# Recognition of a helical surface on FliJ by a minibinder

The surface covered on the bacterial flagellar protein FliJ was helical, with a patch of leucine, methionine and tyrosine bordered by mostly acidic side chains. A 72-residue minibinder lay against it, using its first two helices.

Target sequence: MAFKFRLQSVLFFRTSLEEKAQLALSREQRLLEDYRQRLQRLQDERQAMMADLEQRKQGAMAASLYALYVEGLLGMEREIAGQADTVAGQGRVVEDCRQELARRMQDRKVMDRLKEKDYRLFIAETLKREQKQSDEQAILRYGKGRM

Starting binder: GVVRRAQRLFRDVLRELFRVRAEEGPTPELRAAIDAFVDAQFEFDEALRRSSDPRVRERAFREFERRARRAV

All structures and binding effects described here came from computation, not measurement. Each design carried two script-chosen mutations in the binder and was compared with the baseline, the best design up to that point.

## 1. Phe10→Asp and Leu14→Trp

In the binder's first helix, Phe10 lay against target Leu65, Leu68 and Tyr69, and Leu14 against target Met49 and Tyr69. With Asp and Trp in their places, predicted binding worsened greatly. No reliable pose emerged, but a charge in this nonpolar patch, an oversized ring, or both could have been responsible.

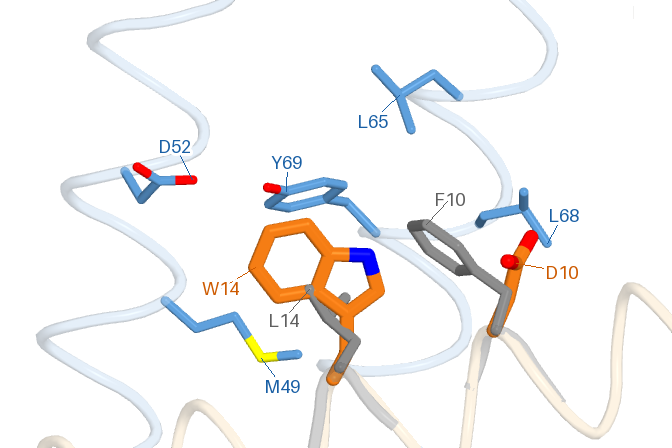
Phe10→Asp and Leu14→Trp overlaid on the baseline pose near target Met49, Leu65, Leu68 and Tyr69, with old side chains gray, new ones orange and target residues blue. Each close-up shows one of several predicted models, with close polar atoms joined by dashes; only those that persist from model to model count as bonds in the text.

## 2. Leu14→Arg and Arg15→Tyr

Beside the nonpolar Leu14, binder Arg15 formed salt bridges with target Glu45 and Glu79 and touched target Met76. Following both mutations, FliJ was predicted to be bound far worse than by the baseline. The new contacts were uncertain; moving the positive charge from acidic partners into hydrophobic surroundings probably suited neither site.

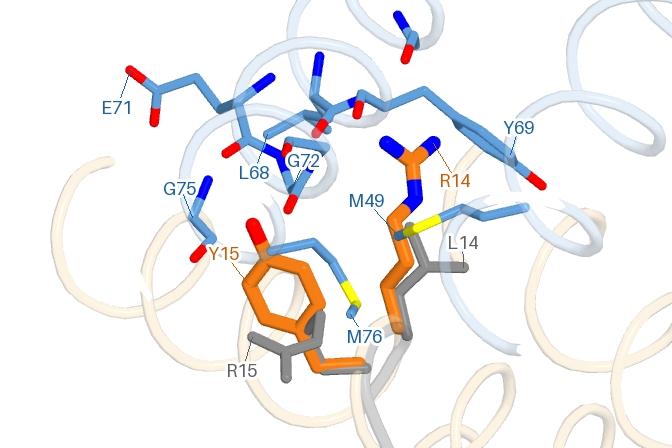
Leu14→Arg and Arg15→Tyr overlaid on the baseline pose near target Met49, Tyr69 and Met76.

## 3. Gln7→Phe and Gln41→Tyr

Binder Gln7 grazed target Leu68, while Gln41, in the second helix, rested against it. Both became aromatic, and modelled affinity fell sharply. The binder could not be placed reliably, perhaps because the rings crowded that leucine.

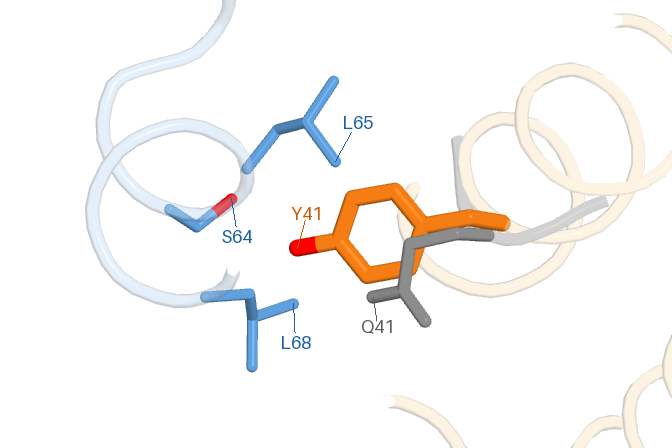
Gln41→Tyr overlaid on the baseline pose near target Ser64, Leu65 and Leu68.

## 4. Phe10→Met and Val38→Ala

Binder Val38 touched target Arg56 and shared target Leu65 with Phe10. The computed verdict on mutating the pair was weaker binding. Although the geometry was unresolved, both replacements were nonpolar, suggesting that shape and volume mattered as well as hydrophobicity.

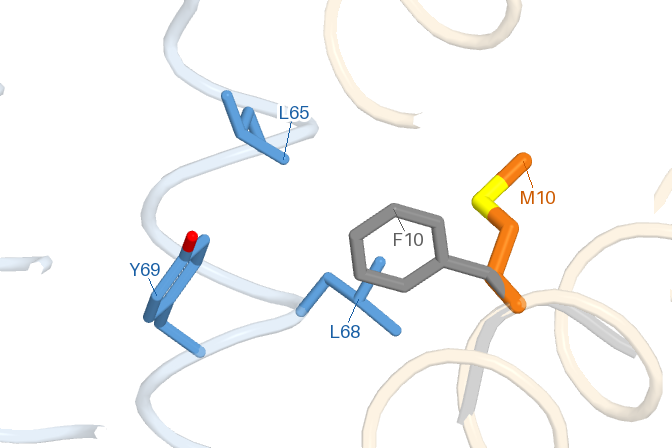
Phe10→Met with target Leu65, Leu68 and Tyr69.

## 5. Leu14→Asn and Arg15→Ser

Binder Leu14 covered target Met49 and Tyr69, while Arg15 paired with the target's glutamates. With Asn and Ser, the binder was expected to bind far less tightly. It found no dependable pose, and these short polar groups presumably replaced neither the packing nor the charge.

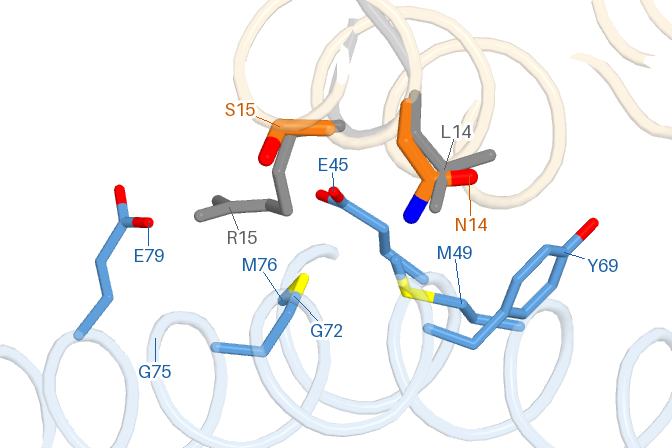
Leu14→Asn and Arg15→Ser overlaid on the baseline pose near target Glu45, Met49, Tyr69 and Glu79.

## 6. Arg15→Met and Asp35→Glu

Both original residues made salt bridges, Arg15 to target Glu45 and Glu79, and Asp35 to target Arg56. On their mutation, predicted binding worsened greatly, leaving contacts undefined. Methionine's lack of charge was a plausible cause, though the longer acid may have contributed.

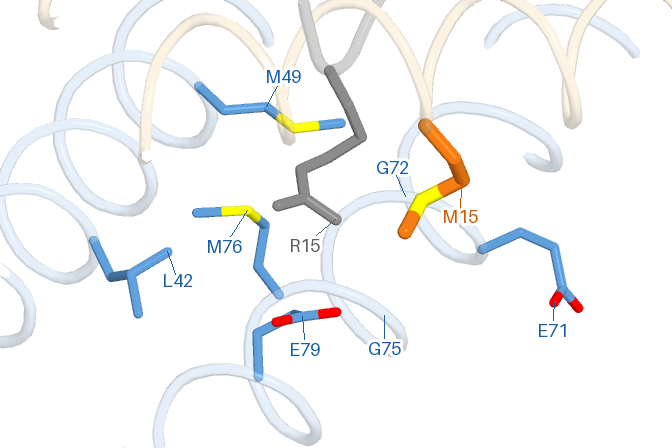
Arg15→Met with target Met49, Met76 and Glu79.

## 7. Val13→Thr and Phe18→Ile

Binder Val13 had no persistent target contact, whereas Phe18 lay across target Ala48, Met49 and Asp52. Following these mutations, FliJ was predicted to be bound less well, in no clear orientation. Isoleucine may have fitted poorly, or threonine may have weakened the helix.

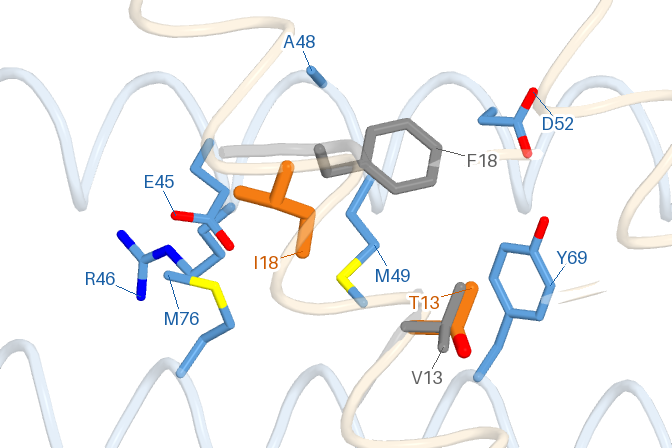
Val13→Thr and Phe18→Ile overlaid on the baseline pose near target Ala48, Met49 and Asp52.

## 8. Arg21→Phe and Ile34→Lys

Binder Arg21 rested on target Ala48, and Ile34 skimmed target Asp52, Arg56 and Tyr69. When they became Phe and Lys, modelled affinity fell steeply. No trustworthy contacts were available to explain the loss.

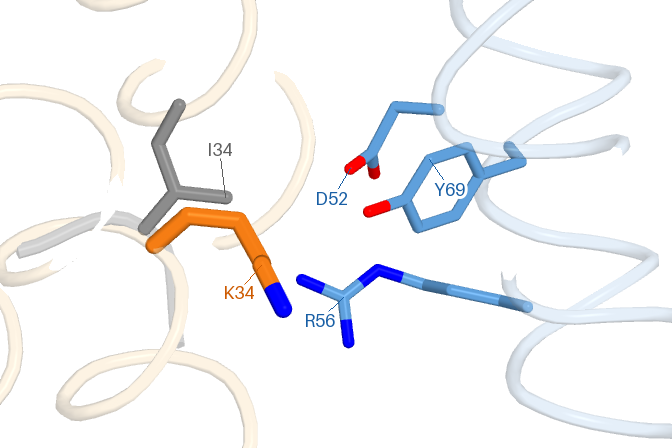
Ile34→Lys overlaid on the baseline pose near target Asp52, Arg56 and Tyr69.

## 9. Glu23→Asp and Gln41→Met

Binder Glu23 only brushed target Arg41, while binder Gln41 met target Leu68. The computed verdict was much weaker binding. Methionine would ordinarily suit a leucine neighbour, and without a settled pose the result went unexplained.

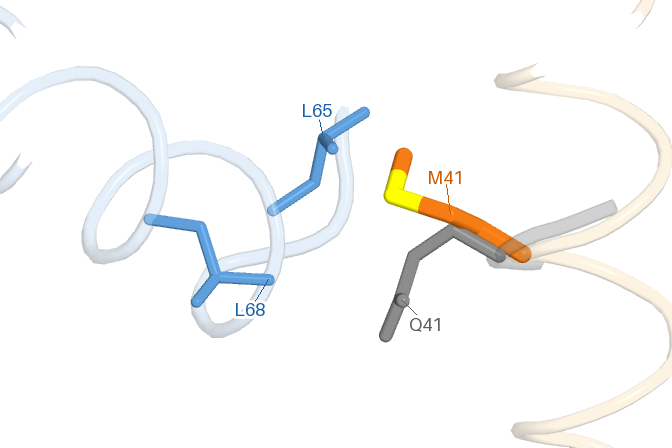
Gln41→Met overlaid on the baseline pose near target Leu65 and Leu68.

## 10. Ala22→Met and Gln41→Glu

Binder Ala22 sat against target Asp44 and Glu45, and Gln41 against target Leu68. With Met and Glu, the binder was expected to bind far less tightly, so the starting design remained the baseline. Placement was uncertain, but crowding at position 22 or a charge beside the leucine could have been costly.

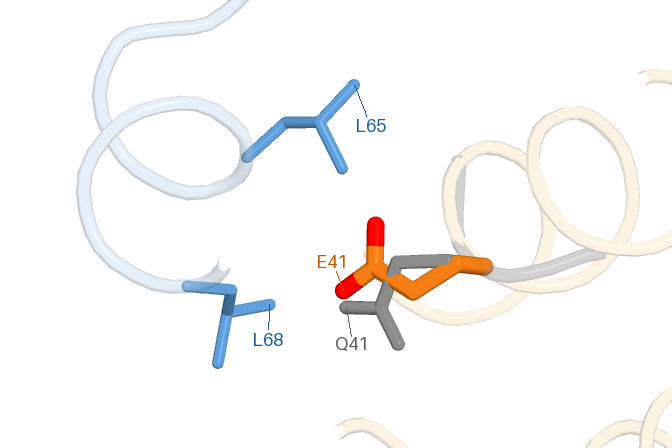
Gln41→Glu overlaid on the baseline pose near target Leu65 and Leu68.

## 11. Asp45→Glu and Phe64→Tyr

Binder Asp45 hydrogen-bonded to target Ser64; binder Phe64, in the third helix, had no lasting target contact. With these mutations, predicted binding improved, and the design became the baseline. The new glutamate kept the hydrogen bond, and the tyrosine stayed out of the interface. The longer acid may have reached its partner more comfortably, although an effect of tyrosine on the fold could not be excluded.

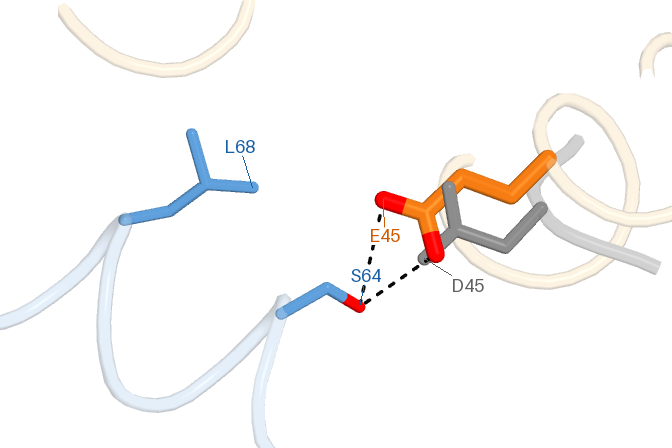
Asp45→Glu with target Ser64 and Leu68.

## 12. Gln7→Lys and Phe18→Met

Binder Gln7 scarcely reached target Leu68, and Phe18 covered target Ala48, Met49 and Asp52. Following both mutations, FliJ was predicted to be bound better, and this design became the baseline.

Lys7 now lay against target Leu68, and Met18 kept the ring's partners. Binder Arg19 gained a salt bridge to target Glu45, with which binder Ala22 lost contact. Binder Arg21 gained a hydrogen bond to the backbone of target Ala48 and contact with target Asp52. Flexible methionine may have let the helix settle, while lysine's methylene chain offered nonpolar packing; their contributions were not separated.

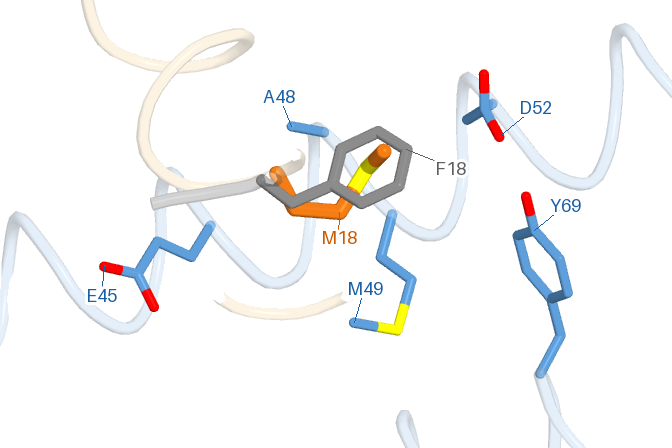
Phe18→Met with target Glu45, Ala48, Met49 and Asp52.

## 13. Arg15→Lys and Met18→Ala

Binder Arg15 bridged target Glu45 and Glu79 and, like Met18, touched target Met49. Both were shortened, and modelled affinity fell sharply, with no reliable pose. Lysine kept the charge but perhaps could not span the acids, and alanine probably left a gap.

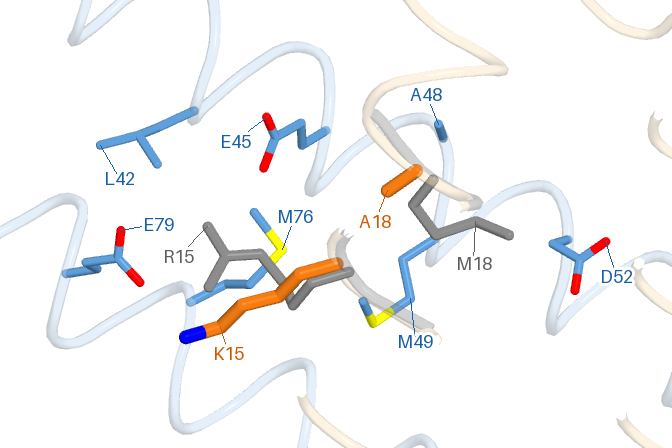
Arg15→Lys and Met18→Ala overlaid on the baseline pose near target Glu45, Met49, Asp52 and Glu79.

## 14. Met18→Phe and Glu45→Asp

Binder Met18, on target Ala48, Met49 and Asp52, and binder Glu45, bonded to target Ser64, reverted to the starting residues. The computed verdict was much weaker binding.

Both positions kept their partners, but binder Arg19 and Arg21 lost the interactions gained in design 12. Binder Ala22 and Glu23 now touched target Glu45 and Arg41, respectively, and binder Arg31 formed a salt bridge with target Asp52, evidently without compensating. Since Lys7 and Tyr64 remained, the baseline's advantage appeared to depend on its Met18, its Glu45 or both.

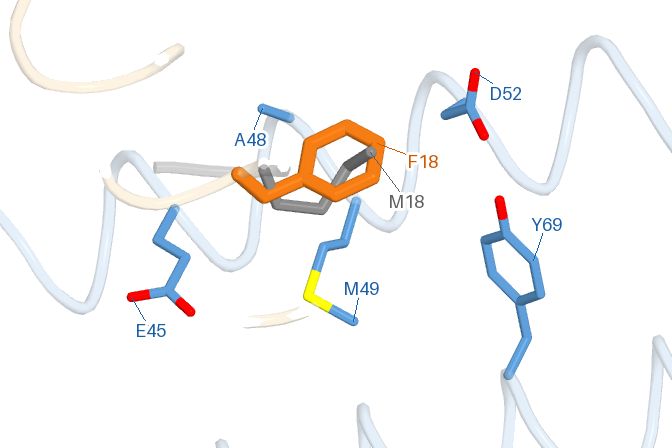
Met18→Phe with target Glu45, Ala48, Met49 and Asp52.

## 15. Met18→Gln and Glu45→Gln

The same binder positions, facing target Met49 and Ser64 respectively, both received amides. With these, the binder was expected to bind far less tightly. Contacts could not be assigned, but glutamine may have been too polar at 18 or a weaker hydrogen-bond acceptor at 45.

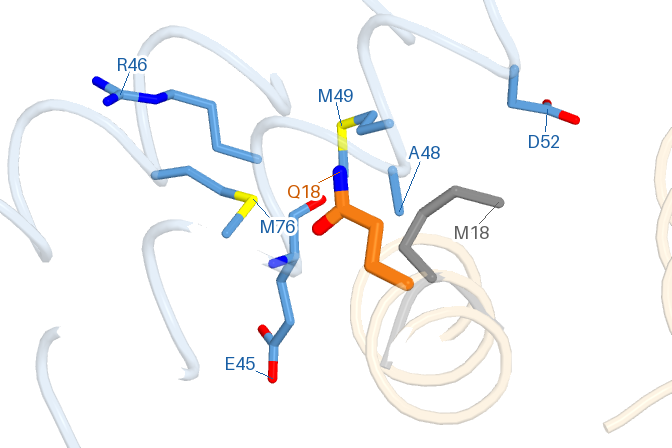
Met18→Gln overlaid on the baseline pose near target Ala48, Met49 and Asp52.

## 16. Arg15→Asn and Ile34→Val

Besides its salt bridges, binder Arg15 lay along target Met49 and Met76; Ile34 lightly touched target Asp52, Arg56 and Tyr69. After mutation, predicted binding worsened greatly and the pose was indeterminate. Losing arginine's reach and charge seemed the likelier cause, though it was not tested alone.

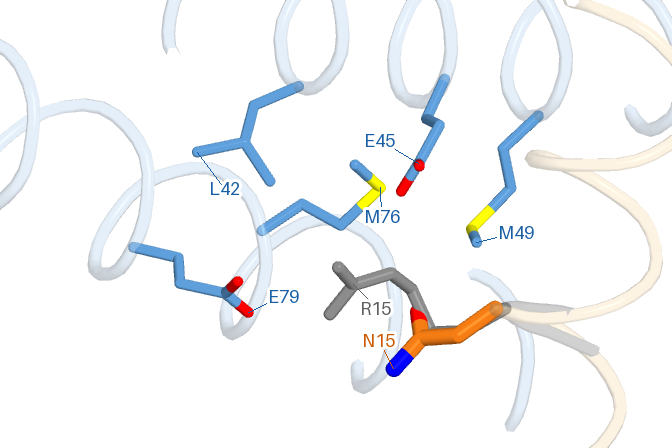
Arg15→Asn overlaid on the baseline pose near target Glu45, Met49, Met76 and Glu79.

## 17. Met18→Glu and Glu45→Asp

Binder Met18 adjoined target Met49 and Asp52, and binder Glu45 reached target Ser64. Following their mutation, FliJ was predicted to be bound far worse. No convincing arrangement emerged; Glu18 may have been repelled by target Asp52, with the shorter acid at 45 possibly adding to the loss.

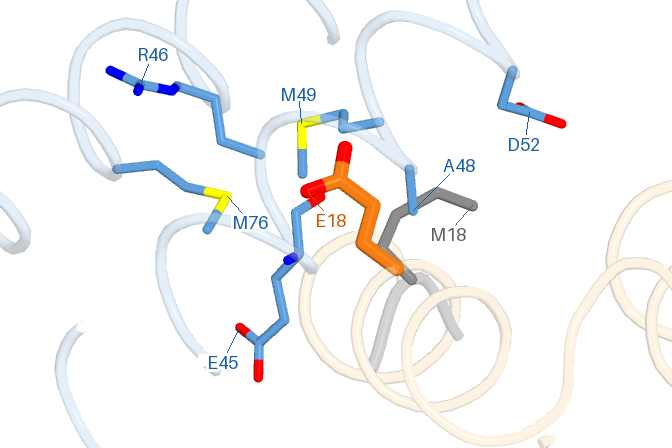
Met18→Glu overlaid on the baseline pose near target Glu45, Met49 and Asp52.

## 18. Arg19→Lys and Arg21→Ser

Binder Arg19 paired with target Glu45, while Arg21 engaged target Asp52 and the backbone of target Ala48. They became Lys and Ser, and modelled affinity fell steeply. The new contacts were unresolved, but the replacements probably could not sustain the arginines' polar network.

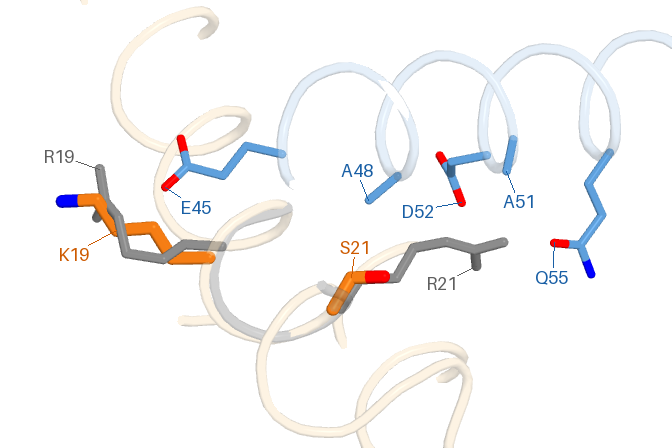
Arg19→Lys and Arg21→Ser overlaid on the baseline pose near target Glu45, Ala48 and Asp52.

## What the surface favored

Design 12 was the best overall. It carried Gln7→Lys, Phe18→Met, Asp45→Glu and Phe64→Tyr, and was predicted to bind far better than the starting design, in a well-defined pose.

Final binder: GVVRRAKRLFRDVLRELMRVRAEEGPTPELRAAIDAFVDAQFEFEEALRRSSDPRVRERAFREYERRARRAV

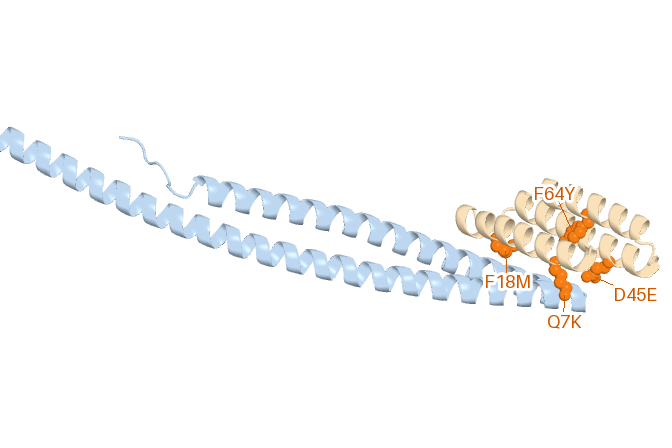
The final complex, with the target pale blue, the binder pale orange and side chains that differ from the start as orange spheres.

The predictions favored a nonpolar centre, with binder Phe10, Leu14 and Val38 covering the patch formed by target Met49, Leu65, Leu68 and Tyr69, and a flexible Met18 over target Ala48 and Met49. Around it they favored arginines at binder positions 15, 19 and 21, facing the target's acidic Glu45, Asp52 and Glu79. Binder Lys7 and Gln41 flanked target Leu68, while binder Arg31, Asp35 and Glu45 supplied polar partners for target Gln55, Arg56 and Ser64, respectively.

Because mutations came in pairs, preferences at single positions remained inferences. The predictions disfavored designs that put charged or polar groups at 10, 14 or 18, trimmed the nonpolar centre, or replaced Gln41 or the arginines at 15, 19 and 21. They favored modest changes in reach and flexibility that kept both the packing and the salt bridges intact.